Student: Which surface of the target does this antibody Fv cover? The target is UPF0047 protein MJ1081 from Methanocaldococcus jannaschii.

Target sequence: MLVIKMLFKYQIKTNKREELVDITPYIISAISESKVKDGIAVIYVPHTTAGITINENADPSVKHDIINFLSHLIPKNWNFTHLEGNSDAHIKSSLVGCSQTIIIKDGKPLLGTWQGIFFAEFDGPRRREFYVKIIGDK

Starting Fv: VH: QVQLVQSGAEVKKPGASVKVSCKASGYIFIFYKIHWVRQAPGQGLEWMGYIYPQYDAAKYNEKFRGKATMTSDTSASTAYMELSSLRSDDTAVYYCARLDTNINALDYWGQGTTVTVSS VL: DIVMTQSPSTLSASVGDRVTITCKASQDIDDRLAWYQQKPGKAPKLLISDADTIQSGVPSRFSGSGSGTEFTLTISSLQPDDFATYFCQQYYSLPLTFGQGTKLEIK

The predicted pose of the binder on its target:
């Protein structure tokens, strides 16, 4: 009997203090390996200074605008009390959230054209990890 | 090893169409966008658009909307670009190139396909 | 559209020289700039991404710098294999745009 894998762990290296990294290929690969045709996938980031968001992956200016405006709203240099000096990253992580749930249909993530799944880095560069948990209808 | 291999040179008359192929190997085809870039004789590089094989969806430079049609065949790991209503100023070398979203640049290029439009 | 302007258009230099090519963007593009080398009859080859990140297999004599609107490509000790045309390219927003190119000629 084949072991059907329903929990996937991935590691990525982020290259900037703040960036959106397109991780959609990992989710596609996890769904394919799971053999699930219909169900859900939960993408989870076990980090307090990073998150998951779904947004446009067609024009790179969109992700630049998201990062730049969040940095404007929540600057690194503000009267924060956290001694590590990264309260802005914790707040951005809280606003974006650490998980996303997507629908699996016909063995694929049900995404609109140009939707990408992004790992949101707010305190890099770092080696980061995320999980994909797949739950099939069957 | 990542490789993009394009179809051979084409000579066409004005008004005709041409379809250039770009066969990918050495990576998972649907994970990356395939961009098309042209270079007219003695000129620089001009971005035409891309096909995203995952959804068989294209984005075009507005200059080439209606001129170029970008498609893909995931079963063959091949991207295509069709140029319609060819004119003499469509004479150029046409390249396909892969975008690596982590590097954010065109990291592997096809060898180029020369399209010559003459009467 | 973001206009990329390179200077000089043509550059002549001797083997061993330090060479600098400049690229200017019509708007702030952060560090979203790549440098390509193109030899006659060949496809472009990616040298540098994100303004200063040297790609695998690229000789260490190549370096890039800059952010915002002004960027440079430097070859610290020119070799015979380096004569080519060099292009900058922004990937900050669509449409992607290239500089007009700099032809580097070896004296």

Tutor: The heavy chain lies over the target's helical residues P25 and I28 and loop residues N57, A58, L111 and W114. The light chain covers target K16, D59 to S61, and H64. Numbering is sequential along each chain, with no antibody scheme. Every structure and effect here comes from computer prediction of the interface, not from measurement.

Student: What does heavy-chain Q to F at position 54 do?

Tutor: This mutant is predicted to bind far better. In CDR-H2, the glutamine rests against target I28 alone, whereas phenylalanine also reaches P109 and L111. Those three side chains are nonpolar, so an aromatic ring probably suits them better than a polar amide. Nearby, heavy-chain Y55 gains a hydrogen bond to target N57, and heavy-chain K33 gains one to the backbone of target A58. This becomes the current lead.

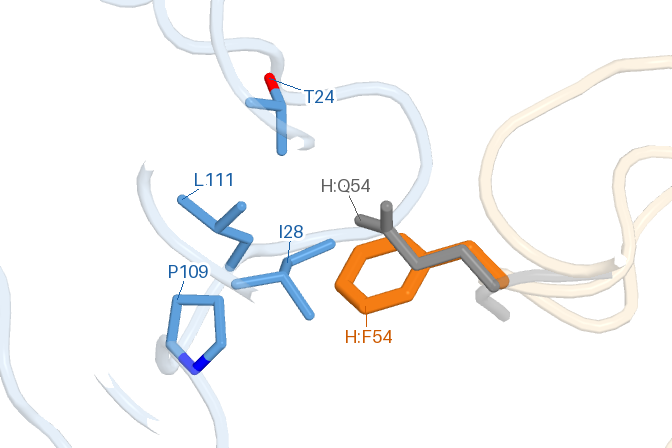
Heavy-chain Q to F at position 54, with the old side chain gray, the new one orange, and target T24, I28, P109 and L111 blue. Throughout, dashed lines are the polar contacts of just the one model drawn; only those that persist from model to model count as bonds in the text.

Student: How about combining heavy-chain Y to W at position 50, Y to V at position 52 and N to D at position 104 with light-chain Y to Q at position 92?

Tutor: The predicted effect is strongly negative, so the current lead stays. Heavy-chain V52 loses the tyrosine's contact with target W114, and W50 still touches target A58 and W114 but lacks the hydrogen bond to the A58 backbone. Light-chain Q92 keeps hold of target S61 and H64 while losing a hydrogen bond to N68. Heavy-chain D104 gains a salt bridge with target K63. Disturbing the tyrosines around W114 is a plausible cause, but with four swaps together, none can take the blame alone.

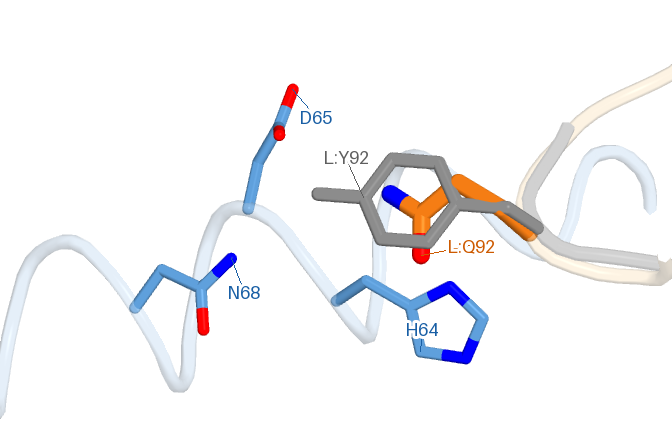
Light-chain Y to Q at position 92, beside target H64, D65 and N68.

Student: And light-chain L to K at position 94?

Tutor: That is expected to be a much weaker binder, and the leucine is kept. L94, in CDR-L3, lies against target D59 and P60, and its backbone hydrogen-bonds to D59. Lysine only grazes D59 and forms no salt bridge despite the opposite charge. Two heavy-chain hydrogen bonds to target N57 also disappear. This spot seems to need nonpolar packing more than charge pairing.

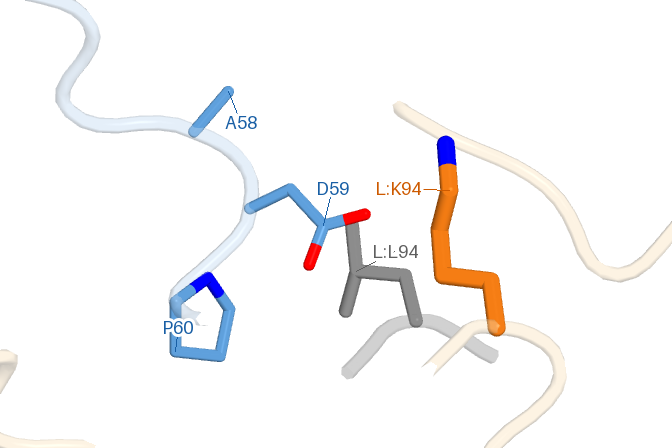
Light-chain L to K at position 94, with target A58, D59 and P60.

Student: What happens with heavy-chain Y to K at position 55?

Tutor: It is predicted to bind better and becomes the current lead. The CDR-H2 tyrosine touches target N57, T113 and W114, with hydrogen bonds to N57 and the Q115 backbone. Lysine instead runs along target L111 and T113 and bonds to the L111 backbone. A flexible side chain may fit this loop more comfortably, though the contacts alone do not clearly explain the gain.

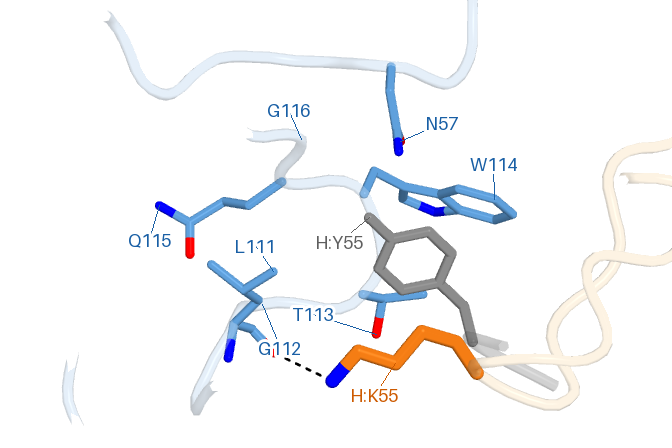
Heavy-chain Y to K at position 55, near target N57 and the stretch from L111 to G116.

Student: What about light-chain Y to F at position 92?

Tutor: The predicted effect is neutral, so the tyrosine stays. Either ring at this CDR-L3 position sits against target H64, and the backbone hydrogen bond with target S61 survives, although the one to H64 goes. The hydroxyl appears dispensable.

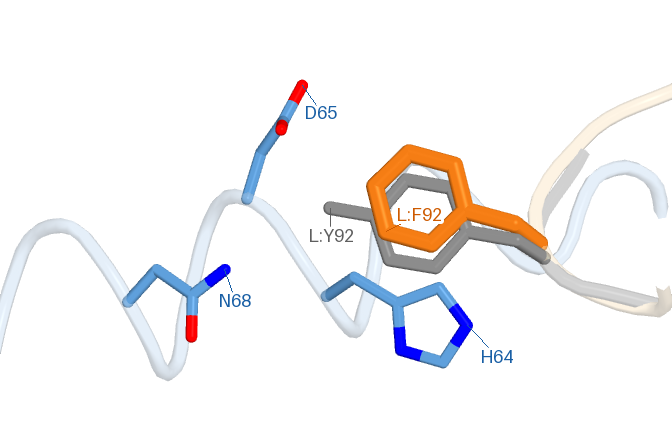
Light-chain Y to F at position 92, beside target H64, D65 and N68.

Student: Suppose a mutant has heavy-chain F to A at position 31, K to S at position 55 and N to L at position 102, plus light-chain D to Y at position 31.

Tutor: It is expected to be a slightly stronger binder, and all four swaps pass into the current lead. Heavy-chain A31 still touches target P25 and I28. Its CDR-H1 neighbours now join in, heavy-chain I28 meeting target S29 and heavy-chain I30 meeting target I28 and K108, perhaps because the smaller residue lets the loop settle closer.

Heavy-chain S55 bonds to the backbone of target T113 in place of L111. In CDR-H3, L102 leans on target Y26, where asparagine only brushes V21 and D22. Light-chain Y31 trades a salt bridge with target K16 for packing against it. The small gain cannot be assigned to any one swap.

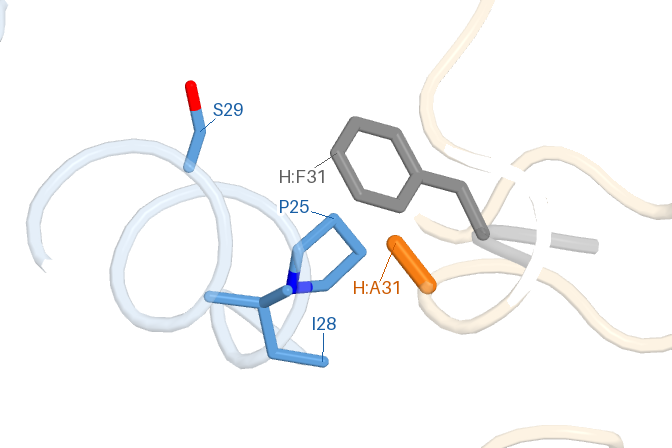
Heavy-chain F to A at position 31, with target P25, I28 and S29.

Student: Take these heavy-chain swaps together: I to A at position 30, F to L at position 54, S to Q at position 55 and L to N at position 102.

Tutor: That combination is predicted to bind worse and is not kept. Heavy-chain A30 has no lasting contact with the target, L54 retains target I28 and P109 but loses K108 and L111, and N102 scarcely reaches target Y26. Heavy-chain Q55 does bond to the backbone of target L111 and G112. The likely cost is nonpolar contact lost at three places, though their shares are not separated here.

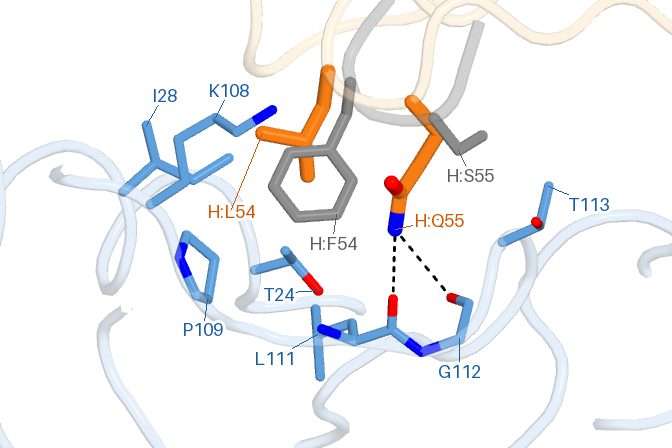
Heavy-chain F to L at position 54 and S to Q at position 55, with target residues including I28, K108, P109, L111 and T113.

Student: What does heavy-chain N to D at position 104 do alone?

Tutor: Predicted binding is about the same, and the current lead stands. A hydrogen bond from CDR-H3 to target K63 becomes a salt bridge. The added attraction may be offset by the cost of stripping water from the charges. This also suggests that the earlier mutant containing D104 suffers mainly from its other swaps.

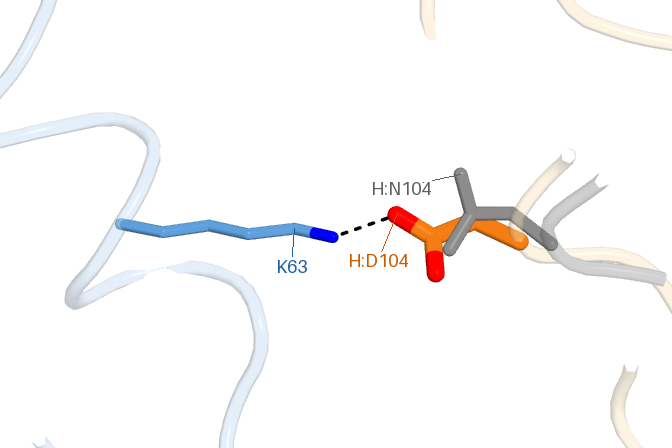
Heavy-chain N to D at position 104, next to target K63.

Student: And light-chain Y to T at position 31?

Tutor: Little changes in predicted binding, so Y31 remains. The CDR-L1 tyrosine lies against target K16, while threonine hydrogen-bonds to it. Lysine offers both a hydrocarbon stem and a polar tip, and either kind of contact seems to serve.

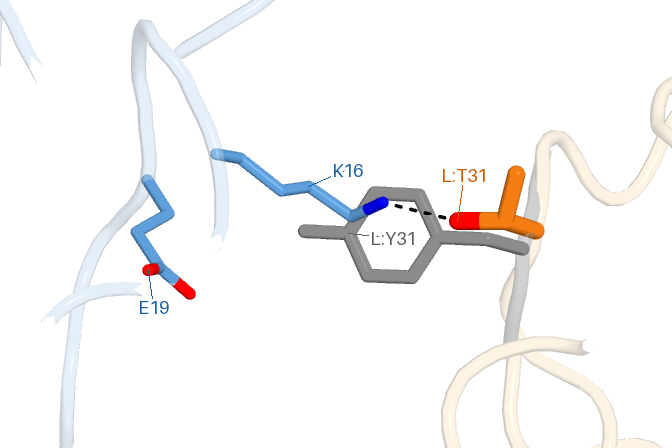
Light-chain Y to T at position 31, with target K16 and E19.

Student: What about light-chain Y to D at position 31, the starting residue?

Tutor: The predicted effect is again neutral, and the swap is not adopted. The salt bridge with target K16 returns, but the positive light-chain R32 is also close to that lysine, as it is with threonine. Three quite different residues fare alike, so this position probably contributes little to the slight gain from the mutant that introduces Y31.

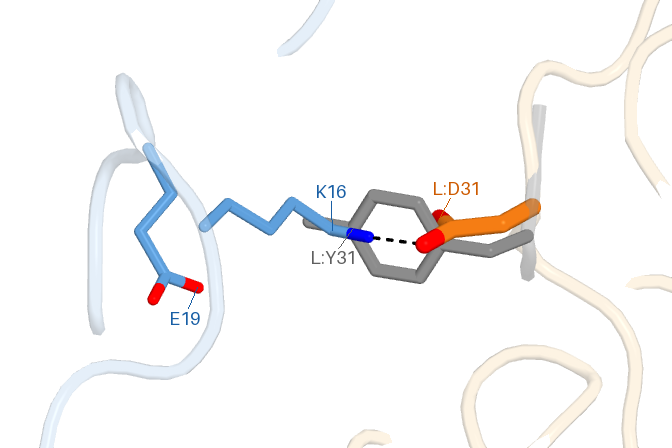
Light-chain Y to D at position 31, with target K16 and E19.

Student: How does heavy-chain F to L at position 54 fare by itself?

Tutor: A slightly weaker binder is expected, so phenylalanine stays. Leucine holds target I28 and P109 but falls short of K108 and L111. With the glutamine comparison, that suggests nonpolar character matters most here and the ring's reach adds a little. The drop is smaller than for the combination containing L54, so the other swaps there probably cost something too.

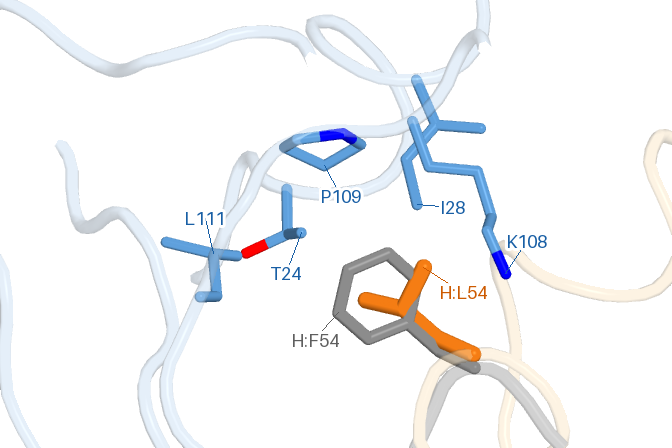
Heavy-chain F to L at position 54, among target T24, I28, K108, P109 and L111.

Student: And heavy-chain L to F at position 102?

Tutor: This mutant is predicted to bind about equally well, leaving the current lead in place. Leucine touches target Y26, and the ring adds I12 and V21. Meanwhile heavy-chain I30 loses target K108, and heavy-chain A31 loses target I28. Gains in one loop may be cancelled by losses in another.

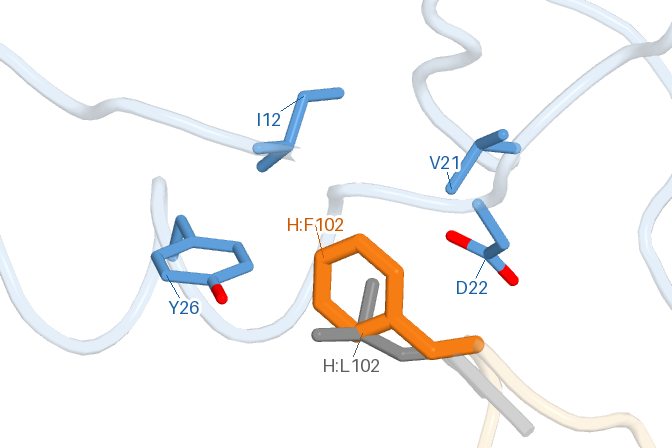
Heavy-chain L to F at position 102, with target I12, V21, D22 and Y26.

Student: What comes of heavy-chain Y to T at position 32?

Tutor: Essentially no change in binding is predicted, and Y32 is retained. This CDR-H1 ring rests on target P25, whereas threonine makes no consistent contact with the target. That piece of packing apparently carries little weight.

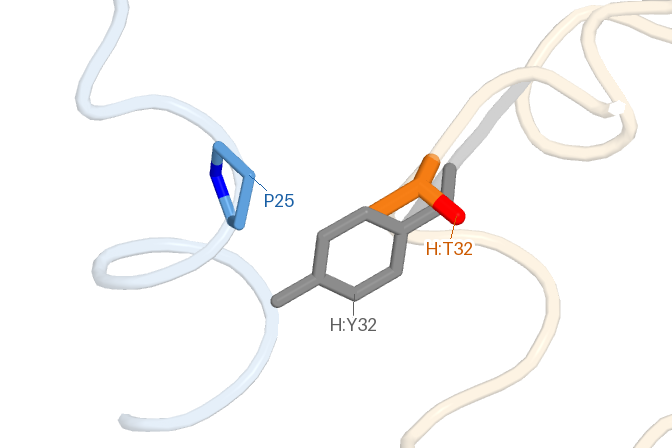
Heavy-chain Y to T at position 32, near target P25.

Student: And light-chain S to Q at position 93?

Tutor: The predicted effect is negligible, so serine stays. Both residues only skim target D59, P60 and S61. Although its CDR-L3 neighbours engage the target, the longer side chain finds nothing new to hold.

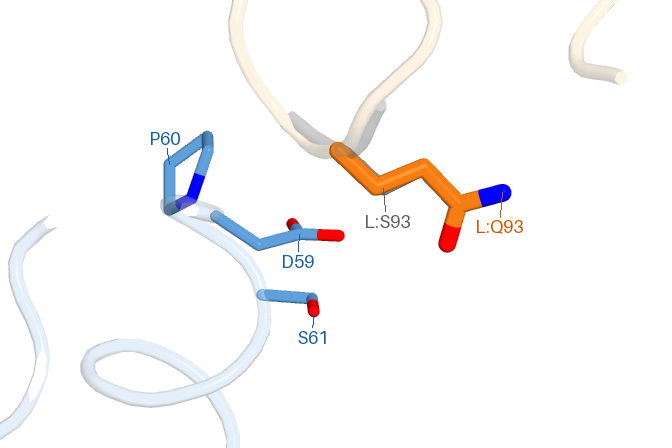
Light-chain S to Q at position 93, with target D59, P60 and S61.

Student: Which design comes out best overall?

Tutor: The current lead, carrying heavy-chain A31, F54, S55 and L102 with light-chain Y31. It is predicted to bind far better than the start, and its interface is modelled with confidence.

Its sequence: VH: QVQLVQSGAEVKKPGASVKVSCKASGYIFIAYKIHWVRQAPGQGLEWMGYIYPFSDAAKYNEKFRGKATMTSDTSASTAYMELSSLRSDDTAVYYCARLDTLINALDYWGQGTTVTVSS VL: DIVMTQSPSTLSASVGDRVTITCKASQDIDYRLAWYQQKPGKAPKLLISDADTIQSGVPSRFSGSGSGTEFTLTISSLQPDDFATYFCQQYYSLPLTFGQGTKLEIK

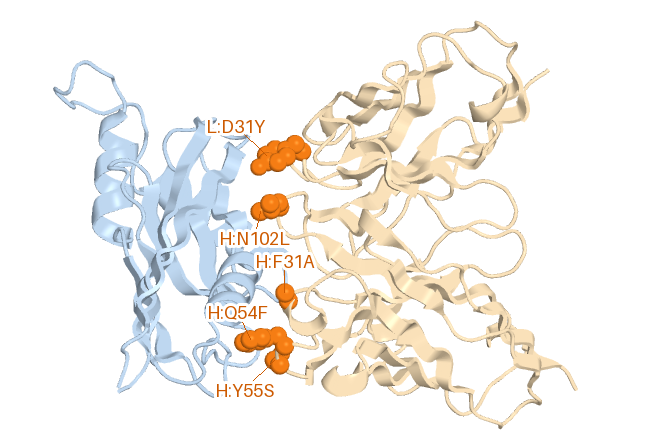
The whole final complex, with the target pale blue, the binder pale orange, and side chains that differ from the start as orange spheres.

Student: So what does this target want from a binder?

Tutor: The predictions favor a large nonpolar side chain at heavy-chain position 54, against target I28, P109 and L111, with phenylalanine the best of those compared. They also favor leucine at light-chain position 94, over target D59 and P60. At heavy-chain position 55, lysine is preferred to tyrosine, and serine, which also bonds to the target loop's backbone, is accommodated.

With less certainty, because the evidence comes from combined swaps, they favor keeping heavy-chain Y50 and Y52 around target W114 and nonpolar residues at heavy-chain positions 30 and 102. Either tyrosine or phenylalanine serves at light-chain position 92 against target H64. Heavy-chain positions 32 and 104 and light-chain positions 31 and 93 tolerate the alternatives examined.

They argue against glutamine at heavy-chain position 54, lysine at light-chain position 94, and trimming several nonpolar contacts at once. Adding a salt bridge to target K16 or K63 brings no predicted benefit.